Side-chain swaps in an antibody against a putative redox protein

Our target is a putative redox protein from Alphaproteobacteria, annotated as a regulator of disulfide bond formation.

Here is its sequence: MTTADRELDVRGLQCPLPVLRARKILLSMRAGEVLCVLADDPMAAIDLPHFCHENGHLHLGLTHLDGAQLHRIRRGPDRT

And here is our starting antibody Fv, with heavy (HC) and light (LC) chains each numbered sequentially: VH: QITLKESGPTLVKPTQTLTLTCTVSGFSETIKLDHWIRQPPGKALEWLGVIWNDGKTKYNAAFMSRLTITKDNSKNQVVLTMNNMDPVDTATYYCARLRLAVGTLAYWGQGTLVTVSS VL: DIQMTQSPSSLSASVGDRVTITCKASQDISFYLAWYQQKPGKAPKLLIYDGDSRFTGVPDRFSGSGYGTDFTFTISSLQPEDIATYFCQQHYNLPFTFGQGTKLEIK

Predicted complex (target, then binder):
Amino acid sequence: MTTADRELDVRGLQCPLPVLRARKILLSMRAGEVLCVLADDPMAAIDLPHFCHENGHLHLGLTHLDGAQLHRIRRGPDRT
Amino acid sequence: QITLKESGPTLVKPTQTLTLTCTVSGFSETIKLDHWIRQPPGKALEWLGVIWNDGKTKYNAAFMSRLTITKDNSKNQVVLTMNNMDPVDTATYYCARLRLAVGTLAYWGQGTLVTVSS
Amino acid sequence: DIQMTQSPSSLSASVGDRVTITCKASQDISFYLAWYQQKPGKAPKLLIYDGDSRFTGVPDRFSGSGYGTDFTFTISSLQPEDIATYFCQQHYNLPFTFGQGTKLEIK
Repeated sequence: MTTADRELDVRGLQCPLPVLRARKILLSMRAGEVLCVLADDPMAAIDLPHFCHENGHLHLGLTHLDGAQLHRIRRGPDRT
Repeated sequence: QITLKESGPTLVKPTQTLTLTCTVSGFSETIKLDHWIRQPPGKALEWLGVIWNDGKTKYNAAFMSRLTITKDNSKNQVVLTMNNMDPVDTATYYCARLRLAVGTLAYWGQGTLVTVSS
Repeated sequence: DIQMTQSPSSLSASVGDRVTITCKASQDISFYLAWYQQKPGKAPKLLIYDGDSRFTGVPDRFSGSGYGTDFTFTISSLQPEDIATYFCQQHYNLPFTFGQGTKLEIK
């Protein structure tokens, strides 16, 4: 909760764009910072947690907002 | 820190339309989800609806026939309009903002009691 | 809509006691459960979100646990300033829905 928050709105974008956009933003962030991603492609609910696992980021949670998904992702360490 | 304050009439007659304004100030997220919630005296909170920064809305089905949420981004205001008020609509009305990193309603206004009576 | 059932509706405890309140969801909400404190005439204050995460500034005597449908809120050592109504809220999906509340009194 004490780290800086970043926002990314990718509603209207479909696979693979939500993950590609999140990857780009996460690379610019420091470890421990949180990215909040708003998506509405059903595949993003599967792809973003998977991407986080594969790339050493922590997927903190997903709130469903009437067809939209609010993902919270903590940037992983640089040297993992 | 975000601050929210509800304003509007505290007494409304049956059948009248209630209009409440929530004024939001302080640093704000670019993705904004502002909610209206009410609490009848001595009862549970009831979620009324939400408006996104782009103007998209979602309403509680129990109220959607008489409920409208709008916003004026230039004034940082979110407006609740509720038609055909009835004494059972007597409640404290709150606006609240979802904090993205939390995923729920972290910031609340002080609330305003609206009484509906003849 | 997801219904939230909270128990007990009221309870009375002494300073220093461990207090436990439960909340049950009508369907699986994973861990997306929040707890609020509300004092008379005041807006709710968020204490716990995501089942077990304390919000900023919340004392560590407040905690939450649970997954799926059954959730627990605990005050490890009750303090005089903890007199309030406590309620749960699911934040899994819209509409957000709330428990009916537990009124906590100090005897």

Every structure here, and every gain, loss or tie in binding, is a computational estimate rather than a measurement.

We begin with HC A101P in CDR-H3 and LC Y32D in CDR-L1. Compared with the start, these swaps produce far looser predicted binding. The alanine only grazes target D5, C36 and R72, but the tyrosine rests on target G61 and L62 and hydrogen bonds to the L62 backbone. The variant has no reliable placement on the target. Aspartate lacks tyrosine's ring and donor group, and proline constrains a loop, so either could be responsible. The start remains our working design.

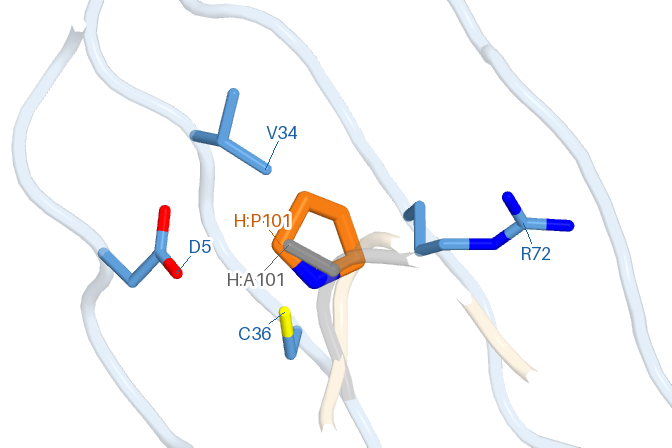
HC A101P, overlaid on the earlier pose near target D5, V34, C36 and R72, with the old side chain gray, the new one orange and target residues blue. Each close-up shows one of several predicted models, with close polar atoms joined by dashes; the discussion ignores those that don't recur across predictions.

Next come LC F55L in CDR-L2 and LC N93R in CDR-L3. In silico, affinity improves over the working design. LC position 55 makes no lasting contact either way, and the arginine leans on target H64 just as the asparagine does. The change is nearby: LC L94 gains a backbone-to-backbone hydrogen bond with target H64, and LC F96 settles against target T63. Perhaps CDR-L3 sits better, though we cannot credit either swap alone. We carry both forward.

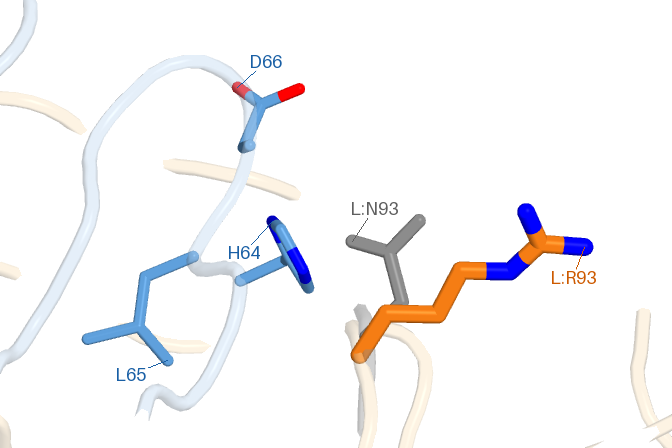
LC N93R beside target H64, L65 and D66.

Round three puts two tryptophans into CDR-H3, HC A101W and HC G103W. Predicted recognition of the target is far poorer than in the working design. Beforehand, the alanine touches target T3 and the glycine backbone hydrogen bonds to target T63. Afterwards, no trustworthy complex emerges. We are trading the smallest residues for the largest, so crowding is a plausible cause. We keep neither.

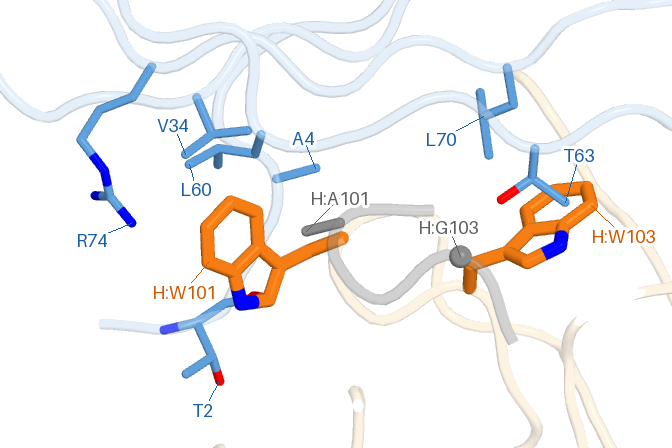
HC A101W and G103W among target T2, A4, V34, L60, T63, L70 and R74.

Now a single swap, LC D50W in CDR-L2. It is predicted to render the binder far less potent at binding the target. The aspartate forms a salt bridge with R72, on a target strand, while the tryptophan variant cannot be placed with confidence. A bulky, neutral ring cannot balance arginine's charge, which suggests that this spot prefers a compact acid. The aspartate stays.

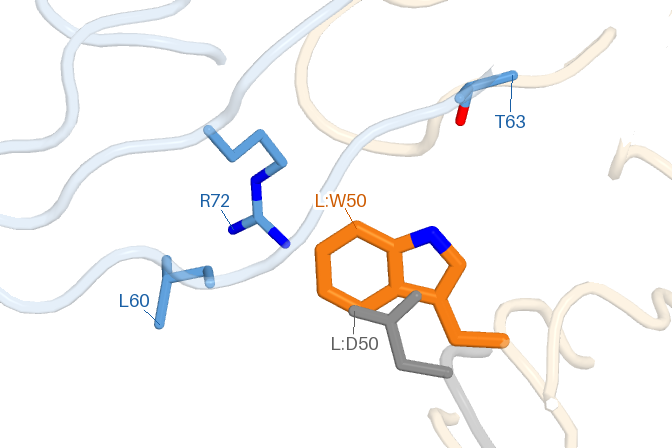
LC D50W with target L60, T63 and R72.

Back in CDR-L3, we try LC H91D with LC Y92S. Relative to the working design, the pair seems to strongly disfavor complex formation in the model. The histidine bonds through its backbone to target T63, and the tyrosine lies against target H64 and pairs with its backbone. The variant gives no dependable arrangement to inspect. Backbone bonds can survive a swap in principle, so the trouble may be an altered loop shape or the new charge. We drop both.

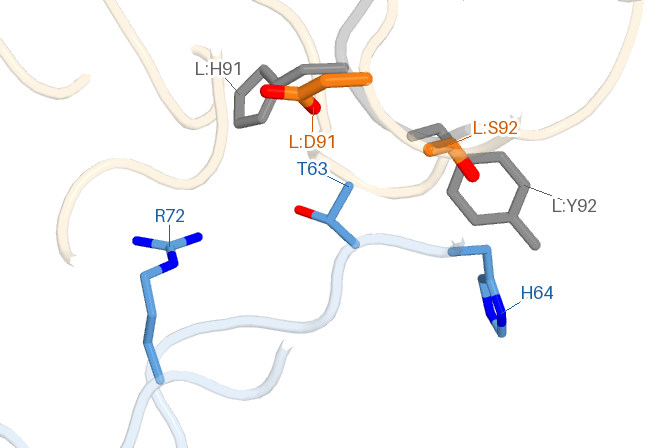
LC H91D and Y92S near target T63, H64 and R72.

Round six combines HC A101K in CDR-H3 with LC H91Y in CDR-L3. Introduced into the binder, they give a computed affinity that is severely compromised. The lysine trades alanine's contact with target T3 for packing on D5 and V34 and a salt bridge to D5. The tyrosine loses the backbone bond to target T63 and only brushes T63, H64 and R72. That loss may matter, or lysine may be too long here. Either way, a new salt bridge does not guarantee a better design, and we keep neither swap.

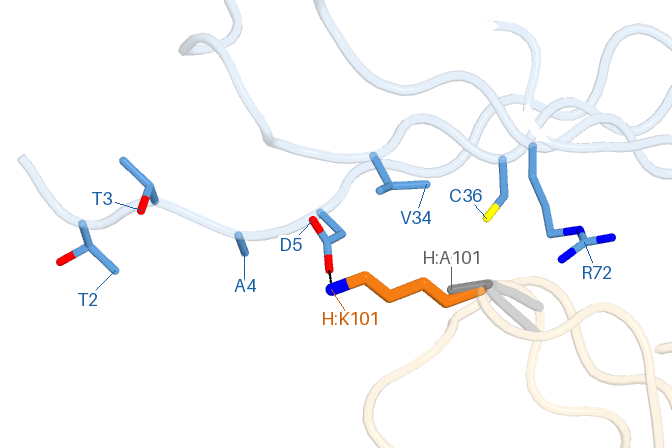
HC A101K among target T2, T3, A4, D5, V34, C36 and R72.

We turn to LC F31K in CDR-L1. Compared with the working design, it produces much tighter predicted binding. Phenylalanine merely skims target L60 and G61, whereas lysine hydrogen bonds to the L60 backbone. Its flexible chain ends in a donor, which probably suits an exposed strand carbonyl. The target's N-terminus also engages, with M1 meeting HC R99 and LC T56, and T2 meeting LC Y49, so the local bond may be only part of the story. The lysine joins the working design.

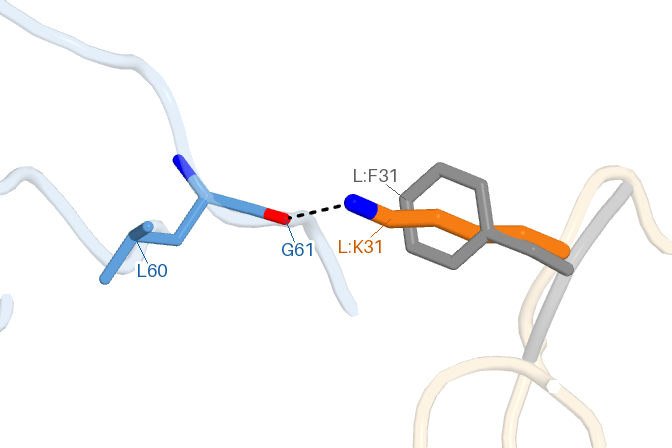
LC F31K beside target L60 and G61.

Now take HC L33W in CDR-H1 and LC F96S in CDR-L3. In silico, affinity declines steeply relative to the working design. The leucine sits against target L65 and the phenylalanine against target T63, and with both replaced, the model finds no convincing fit. One swap may overfill its space while the other leaves a hollow, but we cannot separate them. Both are set aside.

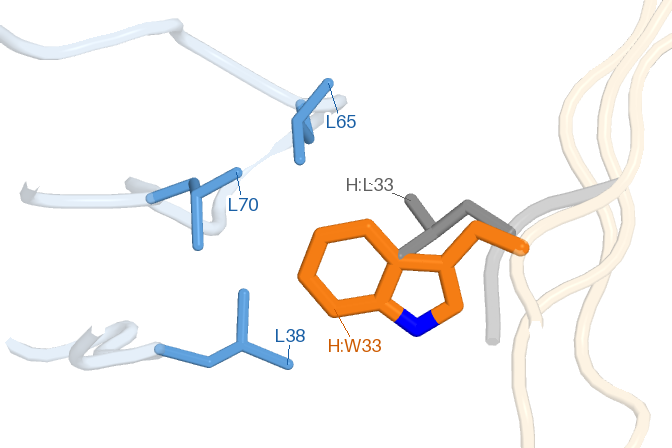
HC L33W, overlaid on the earlier pose, with target L38, L65 and L70.

Round nine pairs HC W52L in CDR-H2 with LC Y92D in CDR-L3. Predicted recognition of the target is improved over the working design. The leucine gives up tryptophan's packing on target L65 and scarcely reaches R11 and L38. The aspartate loses tyrosine's packing on target H64 but preserves the backbone pairing. Meanwhile, HC K58 takes over from HC K56 in bonding to the backbone of target D66, and loses its own salt bridge there. These contacts do not explain the gain, though evidently neither ring is indispensable. We adopt both swaps.

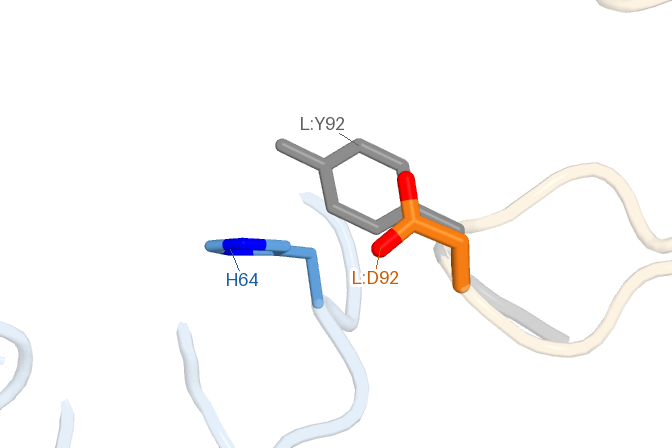
LC Y92D next to target H64.

Here are two exchanges between isomers, HC I31L in CDR-H1 and HC L100I in CDR-H3. They are predicted to make the binder less potent at binding the target. HC position 31 keeps its backbone bond to target E7 and its packing on D9 and L38, and adds packing on E7. HC position 100 still meets target E7, C36 and L70, and adds A4. So the contacts leave the decline unexplained, although moving a branch point could strain the fit. The working design stands.

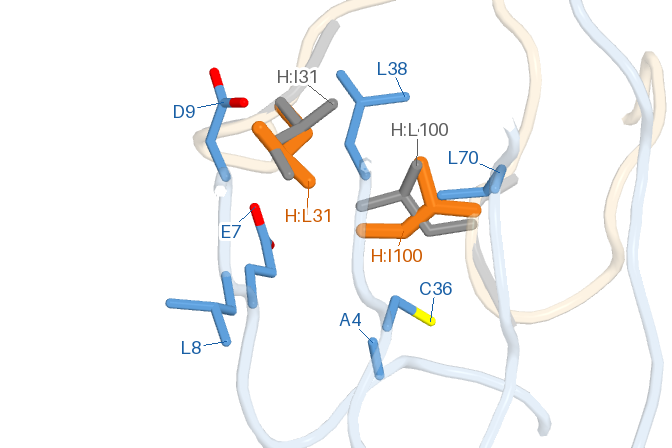
HC I31L and L100I with target A4, E7, L8, D9, C36, L38 and L70.

Next we combine HC G103D in CDR-H3, LC T56L in CDR-L2 and LC R93K in CDR-L3. Relative to the working design, they seem to weigh heavily against modelled complex formation. Going in, the glycine backbone bonds to target T63, the threonine hardly meets target T2, and the arginine rests on target H64. The variant's position is too uncertain to read. Both replacements of HC G103 occur in poor variants, hinting at limited room, but neither is tested alone. We discard all three swaps.

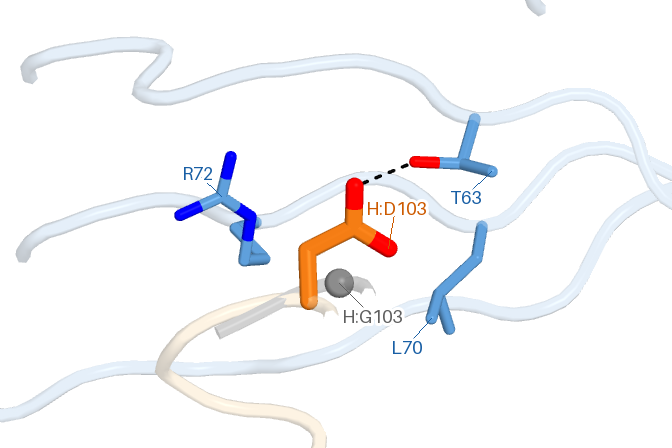
HC G103D near target T63, L70 and R72.

Round twelve brings HC K58V in CDR-H2, HC R99H in CDR-H3 and LC S53T in CDR-L2. Together they give an improved computed affinity. Valine keeps lysine's packing on target D66 without the hydrogen bond. Where arginine bonds to the backbone of target T2, histidine bonds to that of T3 and nestles against it. LC position 53 has no stable contact before or after. Elsewhere, HC I2 and G26 engage target M1 and HC F27 meets T3, while HC L100 lets go of target L70 and HC A101 stops packing on T2 and T3. A resettled target N-terminus may explain the gain, and all three swaps go forward together.

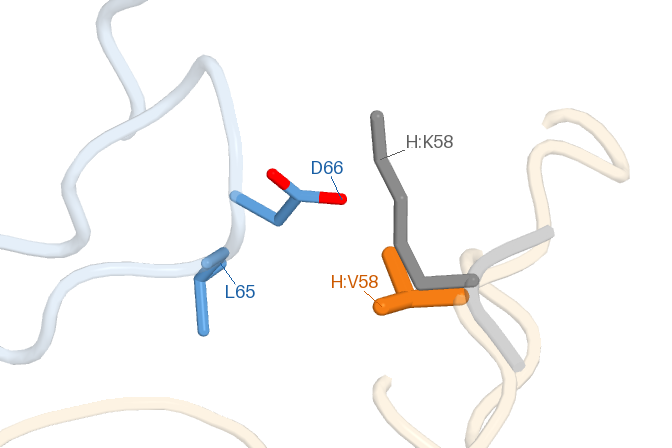
HC K58V beside target L65 and D66.

Now consider HC D54E in CDR-H2 with LC K31Y in CDR-L1. Against the working design, they produce much looser predicted binding. Yet glutamate keeps the salt bridge to target R11, and tyrosine keeps the bond to the target L60 backbone. What shifts is the target's N-terminus, which slips from HC I2, G26 and F27 and makes new contacts with HC H99. That shift, the longer acid or the lost positive charge could each contribute. We retain the aspartate and lysine.

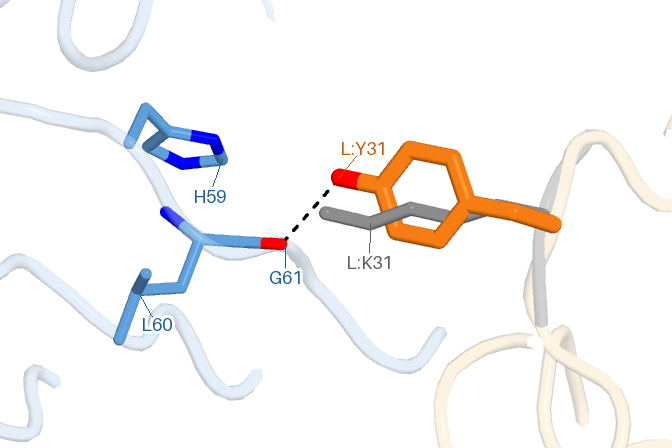
LC K31Y with target H59, L60 and G61.

Then comes HC E29D in CDR-H1. In silico, its affinity is about on par with the working design. Both acids lie against target T2 and T3, hydrogen bond to T3, and sit near the like charge of target E7. Shortening the side chain apparently neither costs a contact nor relieves the repulsion. We stay with glutamate.

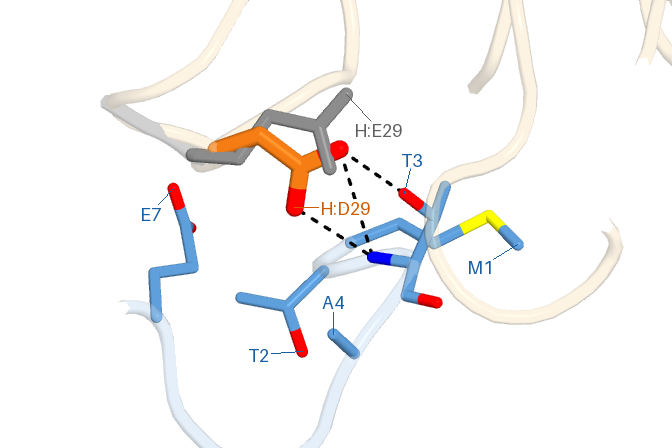
HC E29D among target M1, T2, T3, A4 and E7.

Round fifteen tries HC I31P in CDR-H1 with HC D54S in CDR-H2. Predicted recognition is far poorer than in the working design. The isoleucine bonds through its backbone to target E7 and covers E7, D9 and L38, while the aspartate pairs with target R11. No credible bound structure emerges for the variant. Proline has no backbone NH and serine no charge, so either might remove an anchor. Neither is kept.

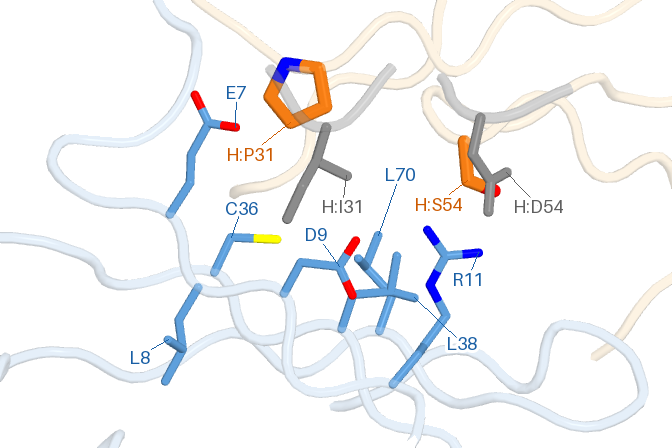
HC I31P and D54S, overlaid on the earlier pose, with target E7, L8, D9, R11, C36, L38 and L70.

The best of the series is therefore the design from round twelve, predicted to bind far better than the start. It carries HC W52L, K58V and R99H, along with LC F31K, S53T, F55L, Y92D and N93R.

Here is its sequence: VH: QITLKESGPTLVKPTQTLTLTCTVSGFSETIKLDHWIRQPPGKALEWLGVILNDGKTVYNAAFMSRLTITKDNSKNQVVLTMNNMDPVDTATYYCARLHLAVGTLAYWGQGTLVTVSS VL: DIQMTQSPSSLSASVGDRVTITCKASQDISKYLAWYQQKPGKAPKLLIYDGDTRLTGVPDRFSGSGYGTDFTFTISSLQPEDIATYFCQQHDRLPFTFGQGTKLEIK

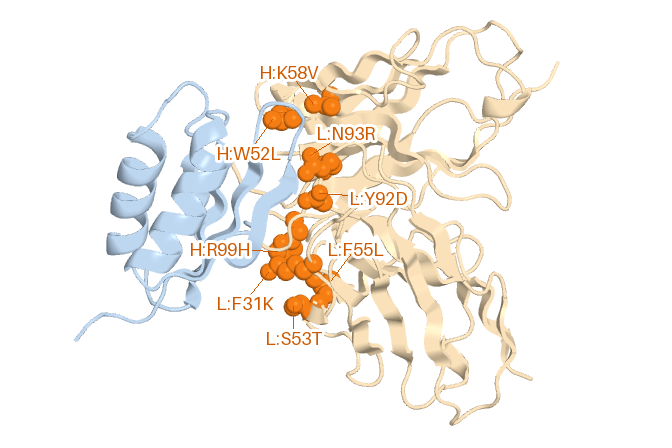
The whole final complex, with the target pale blue, the binder pale orange and side chains that differ from the start as orange spheres.

So what does this target want? The clearest evidence comes from single swaps. The predictions favor lysine at LC 31, reaching the target L60 backbone, and aspartate at LC 50, facing target R72. They accept either acid at HC 29.

The combined swaps support softer advice. Along target T63 to L65, the predictions favor preserving the backbone bonds of HC G103 and CDR-L3, with histidine at LC 91 and packing from LC R93, LC F96 and HC L33. They favor tyrosine at LC 32 by target G61 and L62, a short acid at HC 54 for target R11, and the branched hydrophobes HC I31 and L100 over target E7, C36 and L38. In the best model, CDR-H1 and HC H99 also hold the target's N-terminus.

The predictions argue against enlarging HC A101 or G103, putting proline into the contact loops, or forcing tryptophan into sites held by smaller residues. They also caution against assuming that a swap is harmless because it looks conservative and keeps its contacts.